What must a small protein offer to hold on to a surface that is greasy at one end, charged in the middle and aromatic at the other? That is the problem posed by this site on a DUF427 domain-containing protein from Myxococcia, the target. At one end, F6, P69 and F70 form an oily patch beside M1, A2 and A5. Next to it, H67 and D73 ask for polar or charged partners. Farther along, E40 and K71 place opposite charges near Y43, and Y76, W90, Y92 and Y109 add broad aromatic faces, with R112 close by.

Every gain, loss or tie described here is a computed estimate, as are the structures; nothing has been measured.

The target sequence is: MAWEAFPEHRIEIDAQPIGLRVLHDGRILAETTRGLLLREGHYPPVVYIPREDVRMTRLARSDHSTHCPFKGDASYYDVRDDPEATRIAWSYETPFDQMSAIRNHLAFYTDRLTTEALRVESAGAGRGAESQRG

The binder is a minibinder, and its starting sequence is: GFSGSIDGLYVEVDYLGDGRYRVNVLFRNKKKELIQIDLKVLLKDNILTINMYAFPIKSSGPSDAEPVVPEETKTLKLSELKDYVEEIIEKTQ

Co-folded model of the target and the binder:
């Protein structure tokens, strides 16, 4: 396995969840308080968003795919009915066991989209509008 | 699928059906970069049609990687595959 061949190639997920909203042309594509911040080597970190927090009806599955020897096969998504917004998200839908935490998550190319940070609230009592988001 | 390592090369081979294979070679080049050679292979009658893409792993998002050698489509005999892969590895040093 690539993990055994290159043990110095570290991939880690932060313990604390990330709050994030992703928009295209003012429309929400994803909104989560349960994002996973993935750190890989010295690369910029990537937020993986649970699929249930993604507006999947606004996306279309691309025919494009790639393979990562550490994570598995990536599928790609376009903004539906927008030919200028292709391959703006990817997902490892059947990741290797070492990356099972990102199963059923999508990541977005944030340099091609608008992003907004969301506050992640403490467990328990809800507060204001942010506590009503799932 | 099937995988193994020898002398710092990690190789994966996956059968995709209908005579199609995906071959990945992963290694560190002389510059200490982790390089992935991705071969999409169609095998028919001992003839391989290969789409090759070789790039450094720089991000978990694949579209940021620039190829280290030009992408190409190649037709080879099955017996020539090893020498072809070795040639690409040499070019990525």
């Amino acid at each position: 396995m690539a993990w055994e061949a290159f043990p110095e190639h570290r991939i880690e997920i932060d313990a604390q969840p990330i709050g994030l909203r992703v928009l295209h042309d003012g429309r929400i594509l994803a909104e989560t308080t349960r994002g996973l911040l993935l750190r890989e080597g010295h690369y910029p970190p990537v937020v993986y968003i649970p699929r249930e927090d993604v507006r999947m009806t606004r996306l279309a599955r691309s025919d494009h795919s790639t393979h990562c020897p550490f994570k598995g096969d990536a599928s790609y998504y376009d903004v539906r009915d927008d030919p200028e917004a292709t391959r703006i998200a990817w997902s490892y839908e059947t990741p290797f066991d070492q990356m099972s935490a990102i199963r059923n998550h999508l990541a977005f190319y944030t340099d091609r989209l608008t992003t907004e940070a969301l506050r992640v609230e403490s467990a328990g009592a809800g507060r204001g509008a942010e506590s009503q988001r799932g | 699928g099937f995988s193994g390592s020898i002398d710092g090369l990690y190789v994966e081979v996956d059968y995709l059906g209908d005579g199609r294979y995906r071959v990945n070679v992963l290694f560190r080049n002389k510059k200490k970069e982790l390089i992935q050679i991705d071969l999409k292979v169609l095998l028919k009658d001992n003839i391989l049609t290969i789409n090759m893409y070789a790039f450094p792993i720089k991000s978990s998002g694949p579209s940021d990687a620039e190829p280290v050698v030009p992408e190409e489509t190649k037709t080879l005999k099955l017996s020539e595959l090893k020498d072809y892969v070795e040639e690409i590895i040499e070019k990525t040093q």

What happens if Y10→L on strand 2 and R22→M on strand 3 are made together in the starting design?

Prediction: The pair is predicted to impair binding severely, so the start remains the best design so far. In it, binder Y10 lies against target M1, A2, A5 and F6, and its side chain hydrogen-bonds to the backbone of A2. Binder R22 hydrogen-bonds to H67 and forms a salt bridge with D73. The model finds no reliable placement for the variant, so its new contacts cannot be read. A likely reason is that leucine and methionine offer neither the hydrogen bond nor the charge.

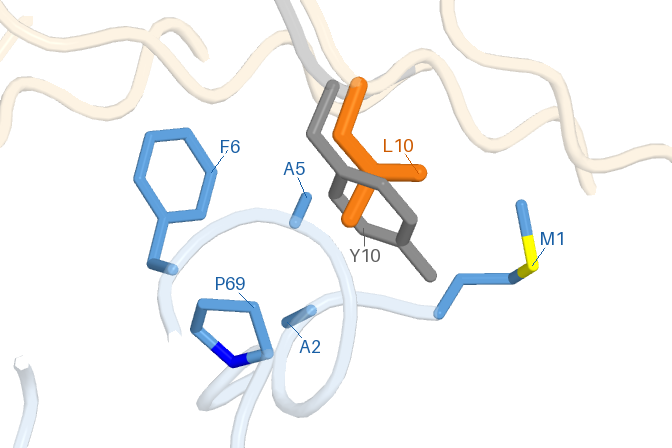
Close-up of Y10→L near target residues M1, A2, A5, F6 and P69, with the old side chain in gray, the new one in orange and the target in blue. Each close-up shows one of several predicted models, with close polar atoms joined by dashes; only those that persist from model to model count as bonds in the text.

How does the best design so far respond to S3→W on strand 1 together with G61→F and P62→S in the loop that faces the aromatic end?

Prediction: This step is predicted to impair binding, and the substitutions are dropped. W3 makes only marginal contact with M1 and E4. F61 gains packing on W90, Y92 and Y109, where G61 has little, but S62 gives up the packing of P62 on Y76. Extra aromatic contact evidently does not guarantee a better design; perhaps the small, polar serine is a poor exchange for proline against Y76.

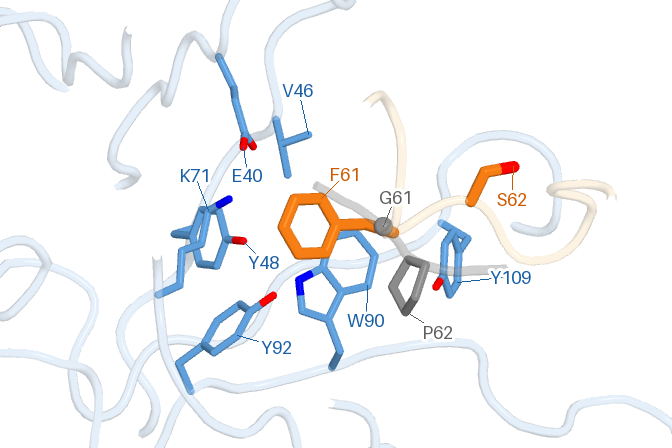
Close-up of G61→F and P62→S, with target residues E40, V46, Y48, K71, W90, Y92 and Y109.

Can Y10→H, R22→Y and K58→M, the last in the loop near Y43, serve in place of the original residues?

Prediction: Together they are predicted to impair binding, and the best design so far is unchanged. The original Y10 covers M1, A2, A5 and F6, R22 pairs with D73 and bonds to H67, and K58 packs on Y43. The variant's pose is too uncertain to show what replaces these contacts. One plausible cost is charge, since tyrosine at position 22 cannot form arginine's salt bridge with D73.

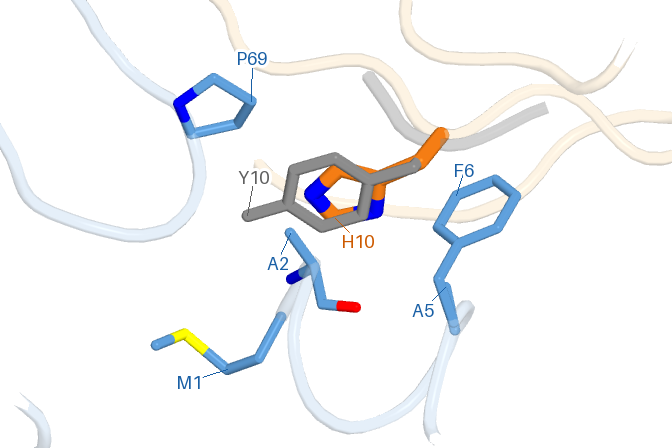
Close-up of Y10→H, with target residues M1, A2, A5, F6 and P69.

What if the oily end is reshaped with S3→F, Y10→L and L26→I, on strands 1, 2 and 3?

Prediction: Binding is predicted to be impaired, so none of the three is kept. F3 does pack on M1, where S3 has only slight contact. L10, however, loses A5 and the hydrogen bond to the backbone of A2, while I26 keeps F6 and P69 but loses F70. The hydrogen bond from R22 to H67 also disappears. Leucine's lack of a polar group probably contributes, though the step cannot separate the three effects.

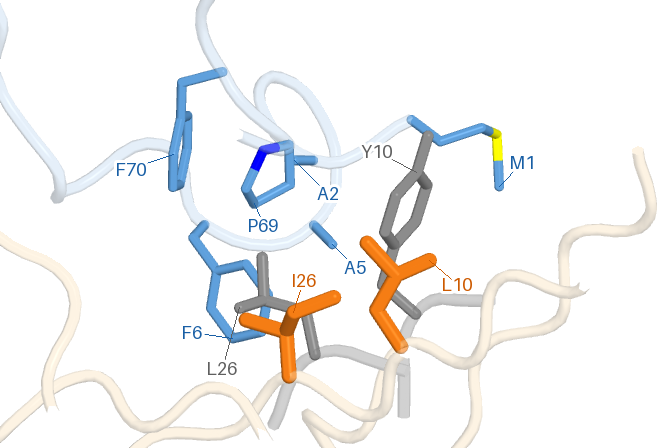
Close-up of Y10→L and L26→I, with target residues M1, A2, A5, F6, P69 and F70.

What follows from F27→V on strand 3 with L34→V and Q36→L on strand 4?

Prediction: A large loss is the forecast: the trio is predicted to impair binding strongly, and the best design so far stands. Before the change, F27 only grazes F6, L34 packs on F6, H9 and F70, and the Q36 side chain hydrogen-bonds to the backbone of H67 while resting on P69. No trustworthy pose emerges afterward. Leucine at 36 cannot make that hydrogen bond, and valine at 34 is smaller than leucine, so either change may contribute.

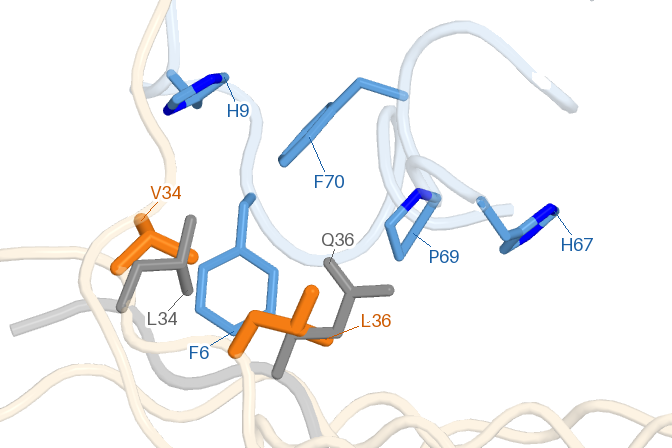
Close-up of L34→V and Q36→L, with target residues F6, H9, H67, P69 and F70.

Does more acid help, with E12→D on strand 2 and S60→E and P62→D in the loop?

Prediction: Binding is predicted to stay about the same, and the substitutions are not carried forward. D12 loses E12's hydrogen bond to H67 and its packing on P69. E60 gains a salt bridge with K71 but sits near the like-charged E40. D62 trades packing on Y76 for a backbone hydrogen bond to it and packing on Y109, while the unchanged D64 gains a salt bridge with R112. The mixture of attraction and repulsion around E60 may help explain the tie.

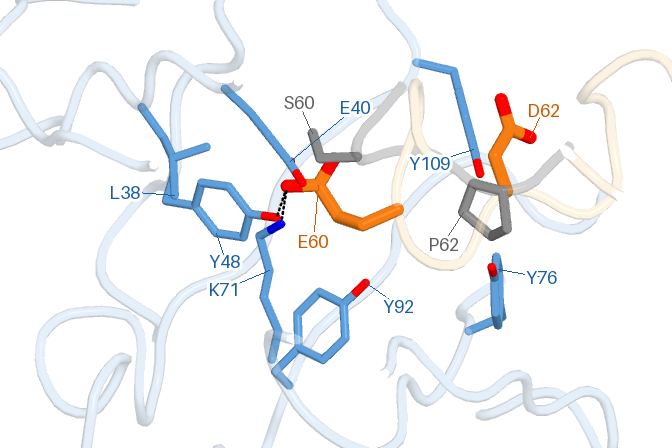
Close-up of S60→E and P62→D, with target residues L38, E40, Y48, K71, Y76, Y92 and Y109.

How do G8→V in a loop, L34→S on strand 4 and G61→Y in the aromatic-facing loop fare together?

Prediction: They are predicted to impair binding by a wide margin, leaving the best design so far in place. G8 and G61 start with only light contacts, to F6 and to W90 and Y109 respectively, whereas L34 packs on F6, H9 and F70. The variant has no dependable pose to compare. Serine is small and polar, a doubtful match for the oily patch that leucine covers.

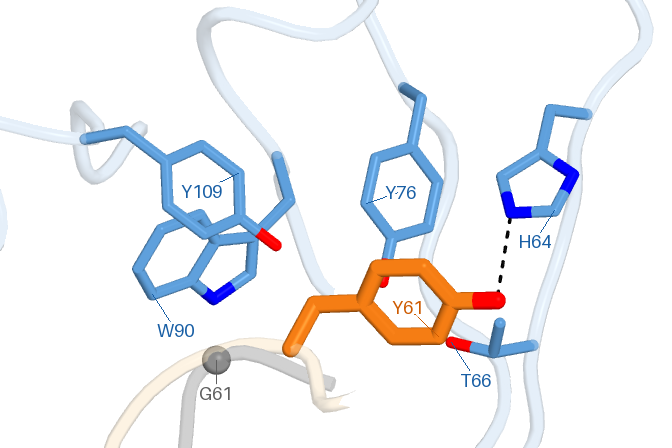
Close-up of G61→Y, with target residues H64, T66, Y76, W90 and Y109.

What do E12→N on strand 2, Q36→V on strand 4 and S60→E in the loop do as a set?

Prediction: The set is predicted to impair binding greatly, and it is set aside. E12 and Q36 both begin with hydrogen bonds to H67, Q36's being to the backbone, and both pack on P69; S60 uses its own backbone to bond to Y92. Their replacements cannot be placed with confidence. Valine's inability to hydrogen-bond through its side chain is one probable weakness, but the blame cannot be divided.

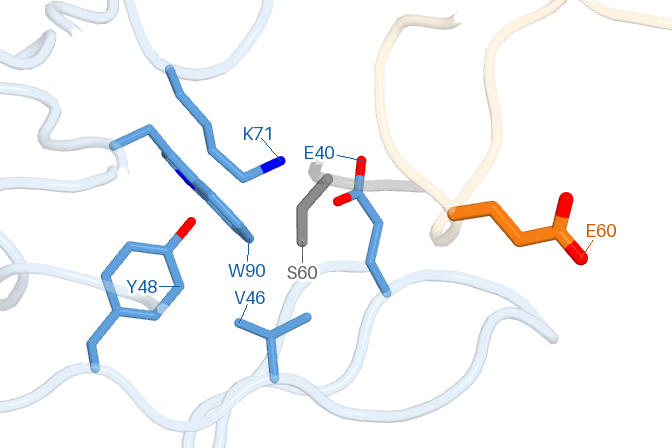
Close-up of S60→E, with the variant laid onto the earlier design's pose and target residues E40, V46, Y48, K71 and W90.

Is there a benefit in R28→Y on strand 3 with S59→N and S60→K in the loop?

Prediction: No clear change is expected, as binding is predicted to remain about the same; the best design so far is retained. Y28 still packs on F6 and E8, with a hydrogen bond to E8 instead of R28's salt bridge. N59 gains side-chain hydrogen bonds to the backbone of L38 and P44 and packs on E40, Y43 and V46. K60 loses the backbone bond to Y92 and has only faint contact with W90 and Y109. Gains at polar N59 may be offset by that loss.

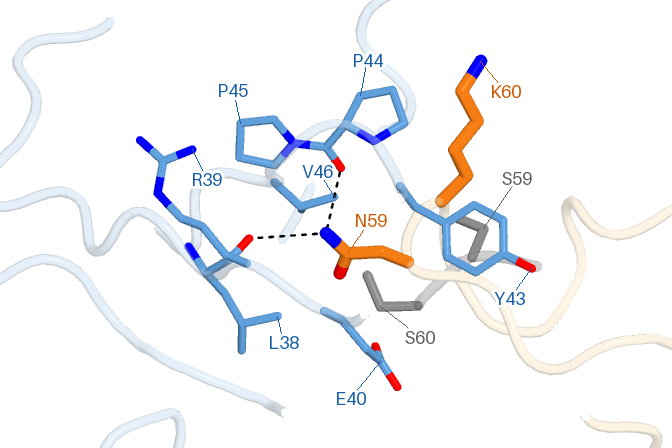
Close-up of S59→N and S60→K, with target residues L38, R39, E40, Y43, P44, P45 and V46.

What if three charged residues are removed through E12→V and D14→A on strand 2 and K58→A in the loop?

Prediction: This step is predicted to impair binding heavily, so all three charges stay. E12 hydrogen-bonds to H67 and packs on P69, K58 packs on Y43, and D14 has no lasting contact with the target. The altered design yields no clear pose. Valine cannot replace the hydrogen bond to H67, which may account for part of the loss.

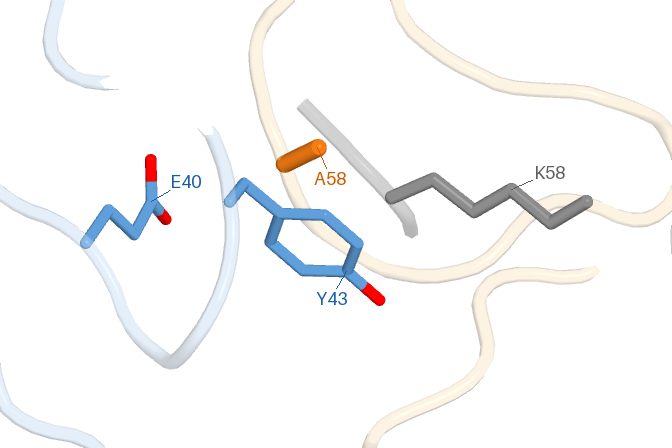
Close-up of K58→A, with target residues E40 and Y43.

How are L34→H and D38→E on strand 4 tolerated alongside P62→G in the loop?

Prediction: Poorly: the combination is predicted to impair binding to a large degree, and the best design so far holds. L34 packs on F6, H9 and F70, P62 packs on Y76, and D38 touches H67 only lightly. What the new residues do is unresolved, because the pose is unreliable. Glycine has no side chain with which to replace proline's contact, and histidine is more polar than leucine; either could matter.

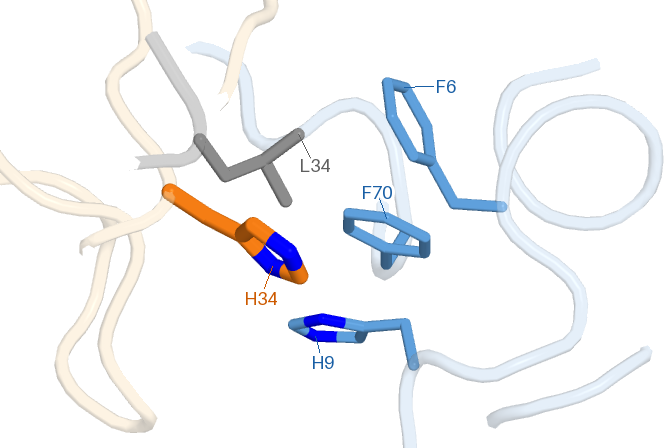
Close-up of L34→H, with target residues F6, H9 and F70.

What do N24→D and R28→H on strand 3 bring when joined by I57→R in the loop near Y43?

Prediction: The trio is predicted to improve binding, and it becomes the best design so far. R57 keeps the backbone hydrogen bond to Y43 and adds a salt bridge with E40 and packing on F70, despite lying near the like-charged K71. S60 gains a hydrogen bond to E40. H28 keeps F6 but gives up the salt bridge with E8, D24 still only brushes H67, and L34 loses H9 and F70. The attraction between R57 and E40 is a reasonable explanation, though not an isolated one.

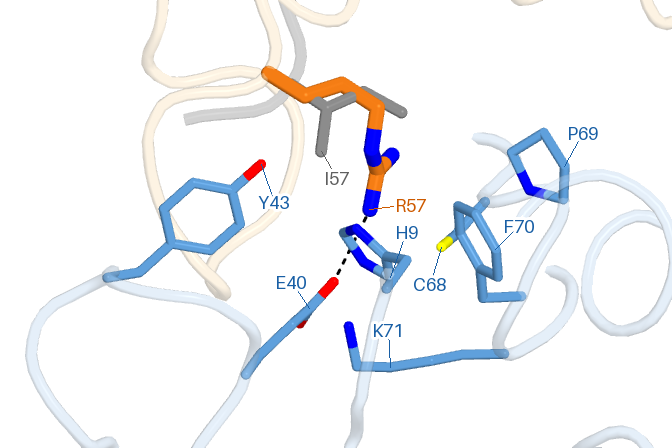
Close-up of I57→R, with target residues H9, E40, Y43, C68, P69, F70 and K71.

Starting from that design, what is the effect of F27→L on strand 3, L34→F on strand 4 and G61→A in the loop?

Prediction: Together they are predicted to improve binding, and all three are carried forward. F34 packs on F6, H9 and F70, where L34 now reaches only F6. A61 packs on W90 and Y109, while L27 has the same slight contact with F6 as before. There are costs: R22 loses its hydrogen bond to H67, and R57 its packing on F70. The larger aromatic side chain at 34 probably suits the oily patch better.

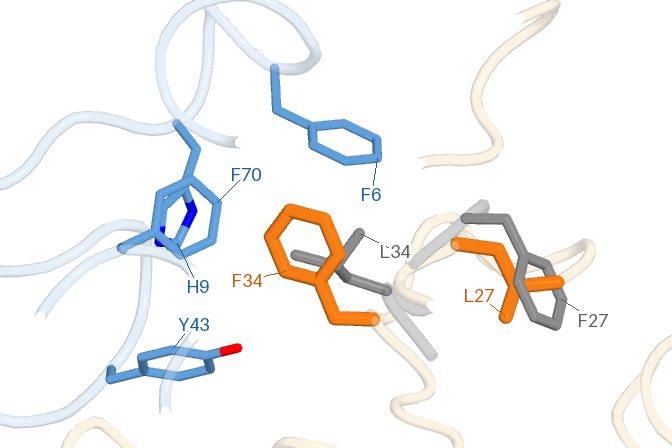
Close-up of L34→F and F27→L, with target residues F6, H9, Y43 and F70.

Can L9→I on strand 2 and P56→I on strand 5 matter when neither position has a steady contact with the target?

Prediction: Yes, as the pair is predicted to improve binding and gives a new best design so far. Neither isoleucine touches the target. Elsewhere, the S3 side chain gains a hydrogen bond to the backbone of M1, R22 regains its bond to H67, and Y10 loses packing on P69. The direct contacts of the substituted residues do not explain the gain; an indirect effect through the binder's own structure is possible but unproven.

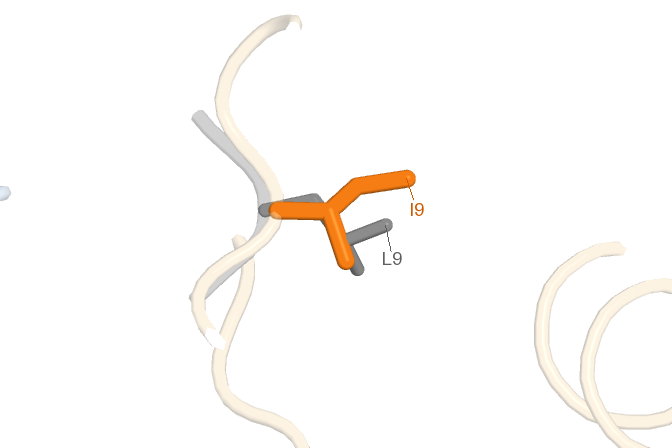
Close-up of L9→I, where no target residue is close enough to be drawn.

What happens when the best design so far takes on more aromatic bulk through S3→Y, Y10→W and S60→Y?

Prediction: The three are predicted to impair binding markedly, and they are rejected. The existing S3 and Y10 side chains hydrogen-bond to the backbones of M1 and A2, Y10 also packs on M1, A2, A5 and F6, and S60 bonds to E40 and packs beside Y43. The variant's arrangement is too uncertain to interpret. The added size may be hard to fit, but no single substitution can be blamed.

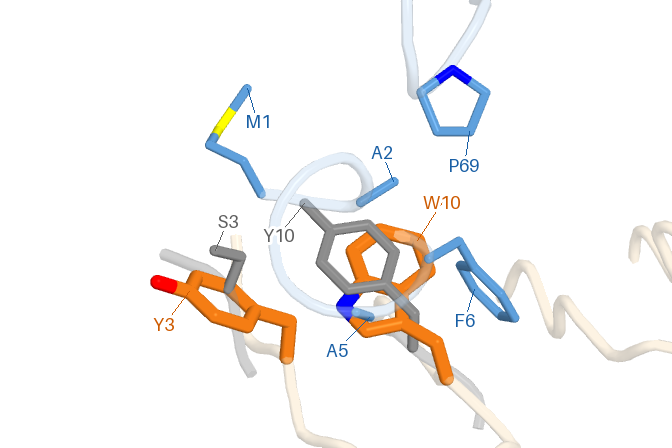
Close-up of Y10→W and S3→Y, with target residues M1, A2, A5, F6 and P69.

How does the same design fare with R22→K on strand 3 and A61→L and D64→L in the loop?

Prediction: It is predicted to impair binding by a large amount, so the design is left as it was. K22 keeps the salt bridge with D73 but loses the hydrogen bond to H67 and the packing there. L61 still packs on W90 and Y109, like A61, whereas L64 loses D64's salt bridge with R112. Replacing an acid with an uncharged side chain opposite arginine is a likely cost, alongside the weaker hold on H67.

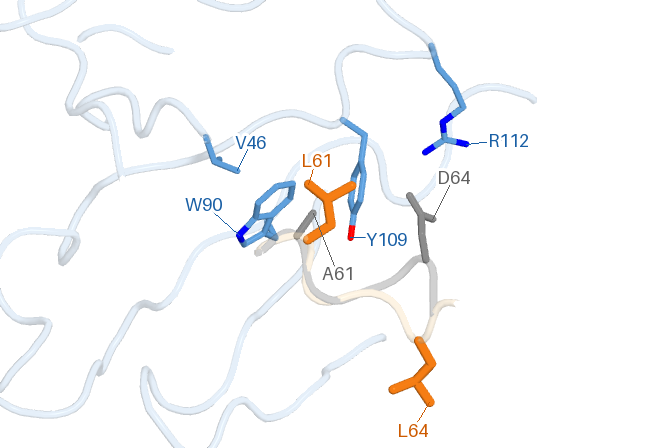
Close-up of A61→L and D64→L, with target residues V46, W90, Y109 and R112.

Which design comes out on top, and how does it compare with the start?

Prediction: The best overall is the design that gained L9→I and P56→I, and it is predicted to bind far better than the start. It also carries N24→D, F27→L, R28→H, L34→F, I57→R and G61→A.

Its sequence is: GFSGSIDGIYVEVDYLGDGRYRVDVLLHNKKKEFIQIDLKVLLKDNILTINMYAFIRKSSAPSDAEPVVPEETKTLKLSELKDYVEEIIEKTQ

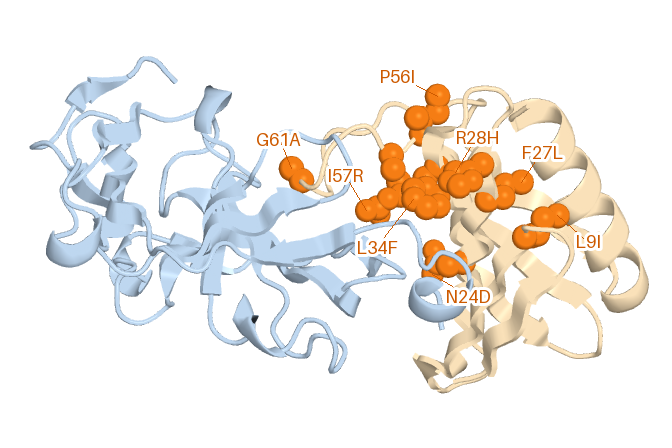
The whole final complex, with the target in pale blue, the binder in pale orange and the side chains that differ from the start as orange spheres.

What, then, does this target want from a binder?

Prediction: At the oily end, the predictions favor tyrosine at position 10, which pairs packing with a hydrogen bond, leucine at 26, and phenylalanine at 34 against F6, H9 and F70. Beside them, they favor arginine at 22 for H67 and D73, and glutamine at 36 for the backbone of H67. Glutamate at 12 also bonds to H67, though aspartate appears in a step that ties. In the loop, arginine at 57 suits E40, a small alanine at 61 suits W90 and Y109, proline at 62 packs on Y76 and W90, and aspartate at 64 answers R112. Serine at 60 fits beside E40 and Y43, although steps with glutamate or lysine there can tie.

The predictions advise against greasy replacements at 10, 22 and 36, small or polar ones at 34, and bulky ones at 61. Since every step combines substitutions, these are leanings rather than isolated effects. The gain with isoleucine at 9 and 56 is a reminder that contacts alone do not explain everything.